Interviewer: What surface of the target does the binder cover?

Designer: The target is a DSBA-like thioredoxin domain-containing protein from Pseudomonas. The binder, a 91-residue minibinder, lays two helices and their connecting loop across a largely hydrophobic patch of strand, helix and loop. All structures and binding changes here are computed predictions, not measurements.

Interviewer: The target sequence is: MHTPPILAFDFLDPWGWVALRRLAIAMAMAGKDFNVTFQPCRSAQGQAATGTAYTEFLALRFGTHAVVHQSLVAAQMQKLGVEPAFSEIRSVPDTRPALATVLWLQHSARPAQAFVQRVFEALYCEGQDIGDEAVLQRLLSQETVSFGELKAFMHSDAFSEALQRSENAVSGWAGRVIPSLRIEGTVVFGAQPPGILARMFAWQPLRTGFLARQSPTCGPLN

The starting binder is: MSKEVKELKEVIEEILEEMKENAKFARKTKDPNIEYLYLNMDVYKQLLEAAIEKTKDPKAKKELKEVHKEYMEWADEMEEVLEEIDDDDDD

Folding the sequences together gives this model.
Amino acid sequence: MHTPPILAFDFLDPWGWVALRRLAIAMAMAGKDFNVTFQPCRSAQGQAATGTAYTEFLALRFGTHAVVHQSLVAAQMQKLGVEPAFSEIRSVPDTRPALATVLWLQHSARPAQAFVQRVFEALYCEGQDIGDEAVLQRLLSQETVSFGELKAFMHSDAFSEALQRSENAVSGWAGRVIPSLRIEGTVVFGAQPPGILARMFAWQPLRTGFLARQSPTCGPLN
Amino acid sequence: MSKEVKELKEVIEEILEEMKENAKFARKTKDPNIEYLYLNMDVYKQLLEAAIEKTKDPKAKKELKEVHKEYMEWADEMEEVLEEIDDDDDD
């Protein structure tokens, strides 16, 4: 009953941040103090877009409706006390350095939530290149991490394998739908209201097969 | 009606309103990301049905059943929205 919630996410999806913030509210409502477990799952489209103009990435993703789509997620961020600055994002960042840091922290049994929130803020509120080494070091200043060891990890086969394992796991339990949450054995898709999430911490699933839903290919960035 | 039941009813009603707005957006923009609302519908259904079963006050139970009925009617509409989006994506 005391299993940490799992958030499947990608830094290129701002709904992942909305999901994380709503989950934090829900944990407080439920009187829970879990360290959220993060499972990265990148989209092929986001990976292919690395280094290109951010506006081109949005156009490929959403066509002529990119601005309306951003307005929807911005409204939800504003309700959470955050003012996004999507226009400040110049290019699609390489997310691998930040993802390696998340996996490194969790492998070391350290919470990653504060770091994940700082990365989302740096990207979506400040337009910073989260693939840039200097930016990453600044975002790590509050963590007790050997940056040399982290750099070795992020260039290693161990990181590539860990990332692949994470993406395979998300494919298994969420069909690569991002963001997705697993709370007390129940899966919900997308950023859900805190009131629903808080109730899931007290929820005991009535149907154990519910977690094996069959829609593996229709995700936000997949 | 207990505080817990009232809060669940209000949250589900808010979800229904958000789903309707998102469905209008998805139809307008051909956004395939609306599928997650359909995938969650079984979780919301389970929460409502469990609450209806647990609730002993007849007035509160009736109100939850009314929300459940509206929710199930929306489930049919959401399936139609998803079919419209899938048809457009085949090309």
């Amino acid at each position: 009953m005391h299993t940490p919630p799992i958030l499947a996410f990608d830094f290129l999806d701002p709904w992942g941040w909305v999901a994380l913030r709503r989950l934090a509210i829900a944990m407080a409502m439920a009187g829970k103090d879990f360290n959220v477990t993060f499972q990265p799952c990148r989209s092929a489209q986001g990976q292919a877009a690395t280094g290109t103009a951010y506006t081109e990435f949005l156009a490929l993703r959403f066509g002529t409706h990119a601005v309306v789509h951003q307005s929807l997620v911005a409204a939800q961020m504003q309700k959470l006390g955050v003012e996004p600055a999507f226009s400040e994002i110049r290019s699609v960042p390489d997310t691998r350095p930040a993802l390696a840091t998340v996996l490194w922290l969790q492998h070391s049994a350290r919470p990653a939530q504060a770091f994940v929130q700082r990365v989302f803020e740096a990207l979506y509120c400040e337009g910073q290149d989260i693939g840039d080494e200097a930016v990453l070091q600044r975002l790590l200043s509050q963590e007790t991490v050997s940056f040399g060891e982290l750099k070795a990890f992020m260039h290693s086969d161990a990181f590539s394998e860990a990332l692949q394992r994470s993406e395979n796991a998300v494919s298994g339990w969420a069909g690569r739908v991002i963001p997705s949450l697993r709370i007390e054995g129940t899966v919900v898709f997308g950023a859900q209201p805190p009131g629903i999430l808080a109730r899931m911490f007290a929820w005991q699933p009535l149907r154990t097969g519910f977690l094996a839903r069959q829609s593996p290919t229709c995700g936000p960035l997949n | 009606m207990s505080k817990e039941v009232k809060e669940l009813k209000e949250v589900i009603e808010e979800i229904l309103e958000e789903m309707k707005e998102n469905a209008k957006f998805a139809r307008k923009t051909k956004d395939p990301n609306i599928e997650y609302l359909y995938l969650n519908m079984d979780v919301y259904k389970q929460l409502l049905e469990a609450a209806i079963e647990k609730t002993k006050d007849p007035k509160a139970k009736k109100e939850l059943k009314e929300v459940h009925k509206e929710y199930m009617e929306w489930a049919d509409e959401m399936e139609e929205v998803l079919e419209e989006i899938d048809d457009d994506d085949d090309d």

What does the first trial, N33V, do to the binder?

Designer: N33, in the connecting loop, hydrogen-bonds to the target's R61 and rests against its P220. The mutation is predicted to be neutral. Valine keeps no steady contact, so those interactions seem dispensable, and the starting design remains the running best.

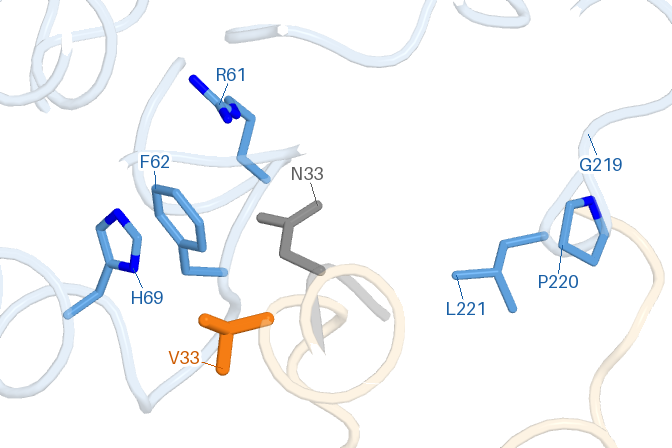
N33V near the target's R61 and P220, with the old side chain in gray, the new one in orange and target residues in blue. Only one of the repeated predictions is pictured each time, with dashes for its possible hydrogen bonds; a bond that most other predictions lack is treated as absent in the text.

Interviewer: What about N33H with N40L?

Designer: Besides N33, this replaces N40 in helix 2, which lies against the target's V188 and F189 and hydrogen-bonds to the F189 backbone. The pair is expected to hurt binding, and the variant has no reliable placement. Leucine's side chain cannot make that bond, a plausible cause, though the histidine may contribute.

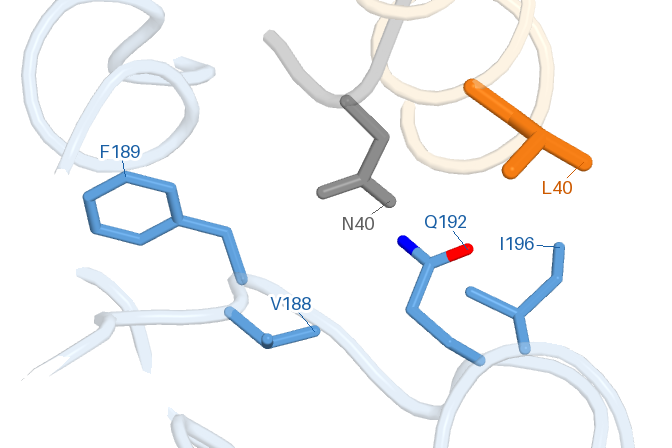
N40L beside the target's V188, F189 and Q192.

Interviewer: And E7Y with Y38F?

Designer: E7, in helix 1, grazes the target's R199, while Y38, in helix 2, has no lasting partner. Predicted binding is essentially unchanged. Y7 meets the target's M29 and G195, and F38 stays unengaged, but the binder shifts and its Y36 leaves the target's F189 and G190. Gain and loss may cancel, and neither mutation is kept.

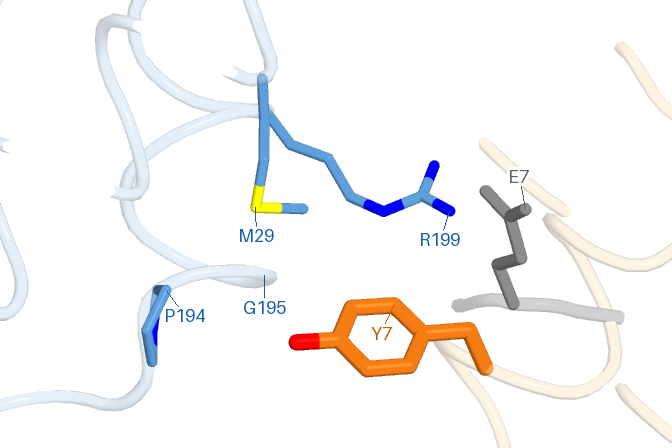
E7Y near the target's M29, G195 and R199.

Interviewer: How does E7S with D42G fare?

Designer: E7 has only that light touch, and D42, in helix 2, sits against the target's F210. This variant is a poorer predicted binder, with an uncertain position on the target. Glycine removes the side chain facing F210 and may loosen the helix, but its effect cannot be separated from serine's.

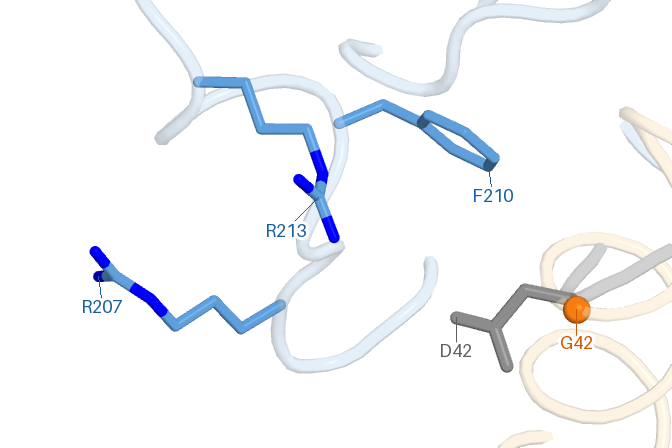
D42G with the target's R207, F210 and R213.

Interviewer: Suppose the binder takes F25L and A50G.

Designer: F25, in helix 1, nestles against the target's V68, H69 and L72, and A50, in helix 2, touches its W203. Together the mutations are predicted to be neutral. The binder moves, neither new residue holds a contact, and its V11 leaves the target's G195. The contacts don't explain why this costs so little.

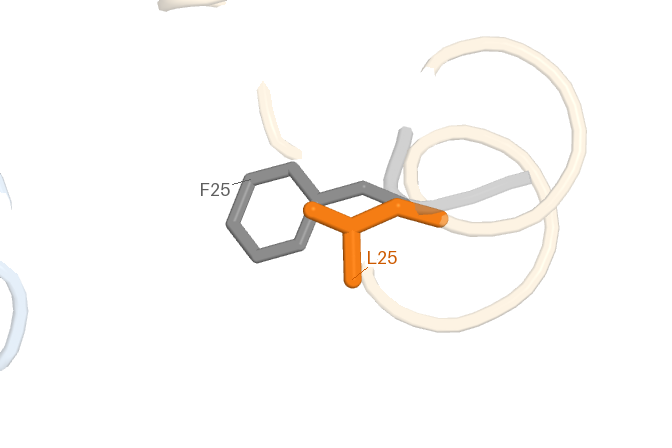
F25L, with the old binder laid onto the new pose and no target residue close enough to draw.

Interviewer: What happens with P32A and N40D?

Designer: The loop's P32 has no steady target contact, while N40 bonds to the backbone of the target's F189. The combination is predicted to impair binding, and no dependable pose emerges. Aspartate has nearly asparagine's shape, but it is charged and lacks the side-chain hydrogen donor, which may matter against a strand. Losing proline could also relax the loop.

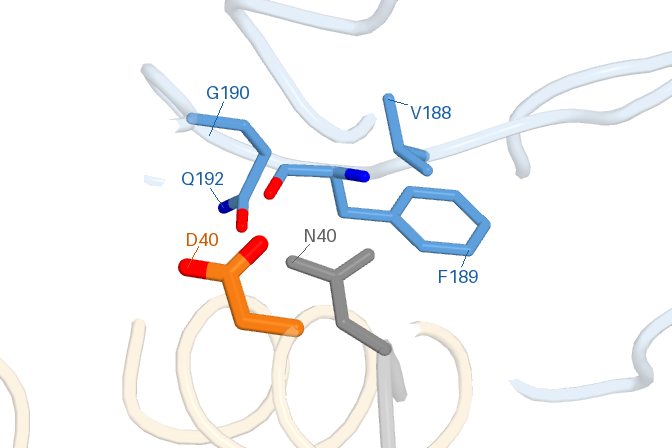
N40D, with the variant laid onto the earlier design's pose, near the target's V188, F189 and G190.

Interviewer: And F25E with N40T?

Designer: These replace the ring against the target's V68, H69 and L72 and the asparagine on its strand. The variant is predicted to bind more weakly, and its placement is unresolved. Glutamate brings charge to a greasy spot, and threonine may be too short for the backbone bond. Leucine, aspartate and threonine at 40 all accompany setbacks, suggesting a need for asparagine, although each comes with another mutation.

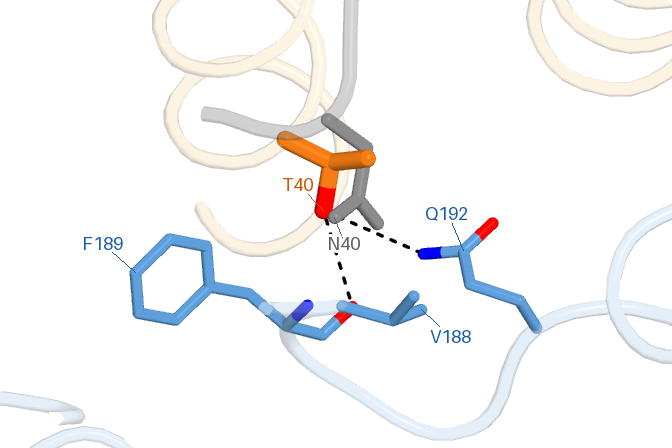
N40T next to the target's V188, F189 and Q192.

Interviewer: What does T29H with V43Y do?

Designer: T29, ending helix 1, touches the target's H65, and V43, in helix 2, fits against its V188 and F210. The pair is predicted to be deleterious. There is no trustworthy pose to inspect, but both replacements are bulkier, and tyrosine may crowd a space that suits valine.

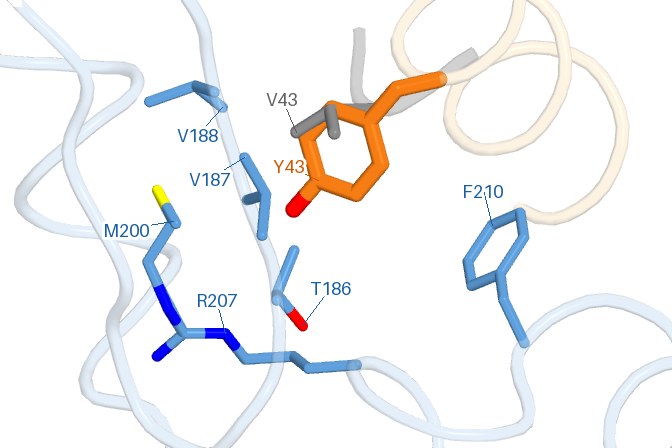
V43Y among the target's T186, V188, M200 and F210.

Interviewer: How about Y36P with A50D?

Designer: Y36, early in helix 2, covers the target's F189 and G190, and A50 touches its W203. This pair is expected to help binding and becomes the running best. P36 still meets F189, while D50 hydrogen-bonds to W203 and the backbone of the target's L206, also leaning on that leucine. The binder shifts, bringing its D42 into a salt bridge with the target's R213 and its V43 against M200. Aspartate's new bonds may anchor the helix, and proline is often comfortable near a helix's start, but neither earns the credit alone.

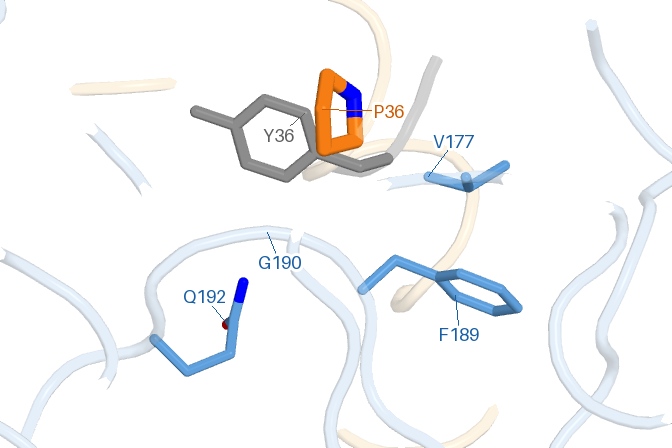
Y36P near the target's V177, F189 and G190.

Interviewer: On that design, what does L37H do?

Designer: L37, in helix 2, has no stable target contact. The mutation is predicted to improve binding greatly and joins the running best. H37 hydrogen-bonds to the target's Q192 and lies against its P193. The binder's I34 also reaches the target's H69, while the D42 salt bridge disappears. Histidine probably suits this loop by offering a polar nitrogen to the glutamine and a flat ring to the proline.

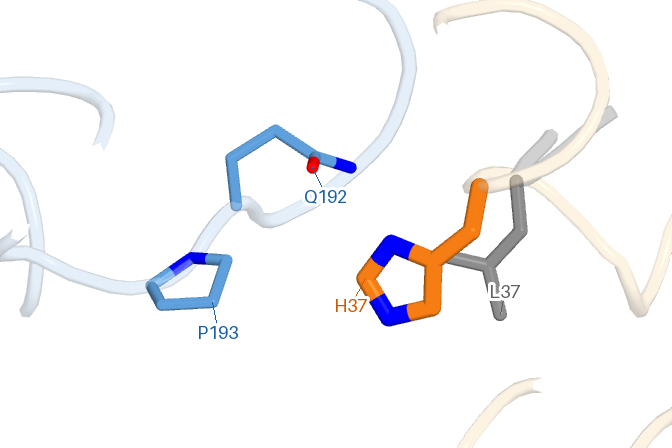
L37H with the target's Q192 and P193.

Interviewer: And D31A with Q46L?

Designer: The loop's D31 brushes the target's F62 and H69. Q46, in helix 2, lies along its W203 and F210 and hydrogen-bonds to R207. The result is a far poorer predicted binder. A31 makes no steady contact, and L46 touches W203 and L206 but loses R207 and F210. As the pose changes, the binder's I34 leaves H69, and its V43 and L47 leave the target's M200. Losing either polar side chain could be what unsettles it.

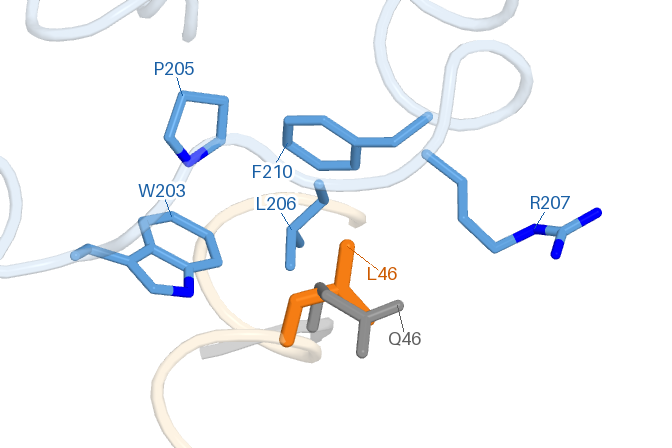
Q46L among the target's W203, L206, R207 and F210.

Interviewer: What about K28L with L39K?

Designer: K28, in helix 1, rests on the target's H65, and L39, in helix 2, on its V177 and F189. The pair is predicted to be beneficial, and both are carried into the running best. L28 only skims H65, while K39 keeps F189, presumably through its hydrocarbon stem. The binder's E14, T29 and D31 gain contact with the target's P193, V68 and H69 respectively, though its V43 leaves V188. The benefit may come from this wider settling, since neither new side chain adds a contact.

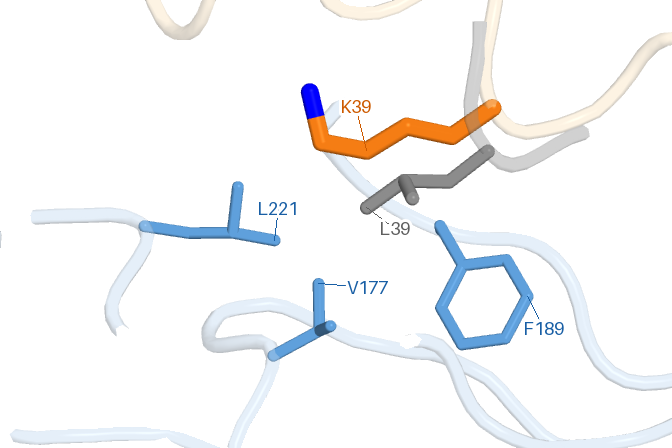
L39K near the target's V177, F189 and L221.

Interviewer: How does Q46G with E53K turn out?

Designer: Q46 spans the target's W203, R207 and F210, and E53, farther along helix 2, touches its L206. The variant is predicted to bind much more weakly. G46 hardly reaches W203, and K53 has no steady partner. The binder shifts, regaining V188 but losing the new contacts at P193 and V68 and its D31 hydrogen bond to the target's H69. Glycine may leave a gap and soften the helix, though this trial cannot rule out the charge reversal.

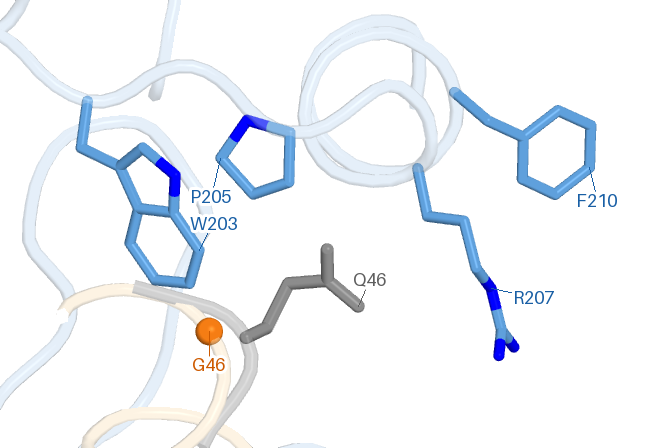
Q46G beside the target's W203, R207 and F210.

Interviewer: And Q46G paired with L16Q?

Designer: L16, in helix 1, has no regular target contact, while Q46 has the same partners as before. This too is expected to hurt binding, though less severely. Q16 stays unengaged, and G46 just skims the target's W203 and F210. The shifted binder gains contacts at the target's H65 and F189 but suffers the same losses at P193, V68 and H69. That repetition points toward the shared glycine.

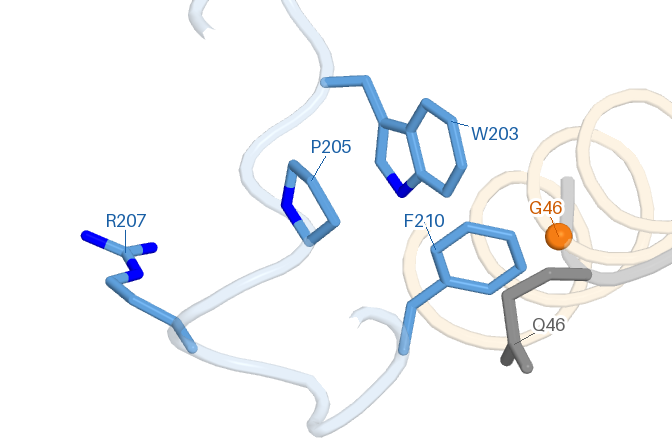
Q46G with the target's W203, P205, R207 and F210.

Interviewer: What do L8Y and T29Q do?

Designer: Both are in helix 1, with L8 against the target's R199 and T29 against its H65 and V68. They are predicted to impair binding. Y8 keeps R199, but Q29 loses its hold. In the altered pose, the binder's E18 forms a salt bridge with the target's R22 and its F25 meets F62 and H69, while its E4 and D31 lose hydrogen bonds to R199 and H69. As with histidine earlier, a larger residue at 29 may fit badly, although neither is tried alone.

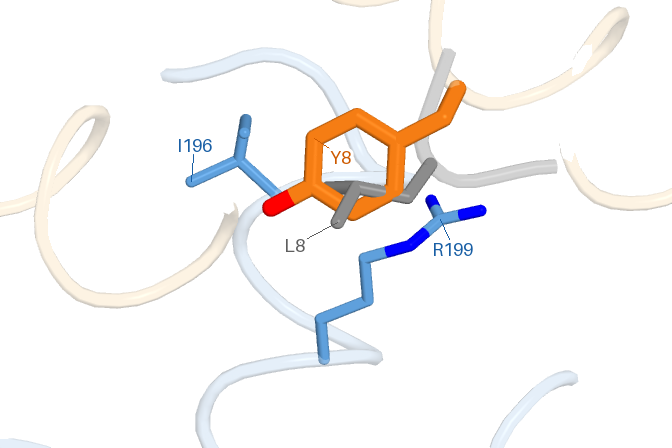
L8Y near the target's I196 and R199.

Interviewer: What about E53K by itself?

Designer: E53 touches the target's L206. Reversing its charge is predicted to be neutral, so the running best stands. K53 keeps that contact, probably because either side chain's stem will serve, and the binder's H37 sits closer against the target's Q192. This strengthens the case against Q46G in their joint trial.

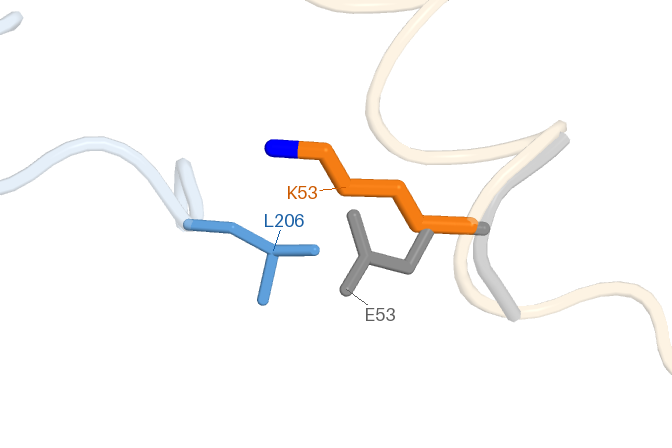
E53K beside the target's L206.

Interviewer: And L47K?

Designer: L47, in helix 2, lies against the target's W203. Lysine there is predicted to be strongly deleterious. It still touches W203, but the binder shifts, its I15 leaving the target's P193 and its D31 leaving H69. New contacts from the binder's E18 and F25 evidently do not compensate. The likely trouble is a positive charge in hydrophobic surroundings, near the target's R199.

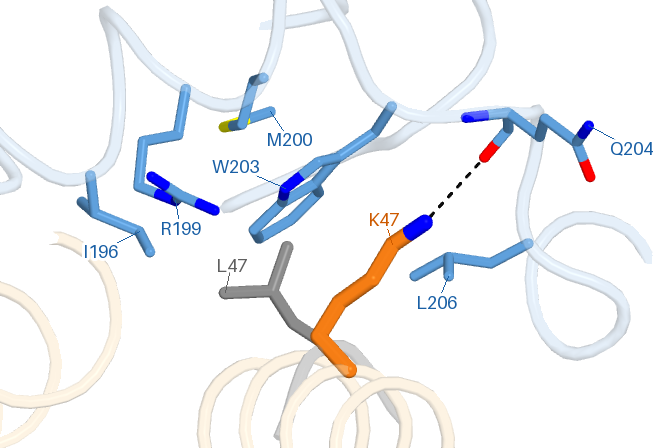
L47K among the target's I196, R199, M200 and W203.

Interviewer: Which design comes out best overall?

Designer: The one carrying K28L, Y36P, L37H, L39K and A50D. It is a far better predicted binder than the start, with a confidently modelled interface.

Its sequence is: MSKEVKELKEVIEEILEEMKENAKFARLTKDPNIEPHYKNMDVYKQLLEDAIEKTKDPKAKKELKEVHKEYMEWADEMEEVLEEIDDDDDD

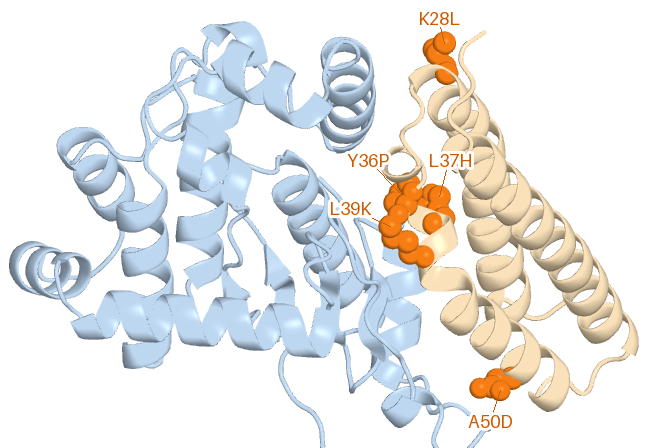
The whole final complex, with the target in pale blue, the binder in pale orange and side chains that differ from the start as orange spheres.

Interviewer: So what does this target want from a binder?

Designer: The predictions favor a helix 2 with hydrophobic contacts flanked by well-placed polar groups. The clearest single mutations support histidine at 37, against the target's Q192 and P193, and leucine over lysine at 47, against its W203. Paired trials suggest asparagine at 40 for the target's F189 backbone, compact valine at 43, and glutamine at 46 across its W203, R207 and F210. Aspartate at 50, bonding to W203 and the L206 backbone, is favored together with proline at 36, as is leucine at 28 with lysine at 39.

Elsewhere, the binder's V11 and I15 supply hydrophobic contact around the target's P193, and its T29 and D31 appear to steady it at H65, V68 and H69. Binder positions 33 and 53 look more tolerant. The predictions argue against lysine at 47 and, less directly, against glycine at 42 or 46, extra bulk at 29 or 43, and replacing N40.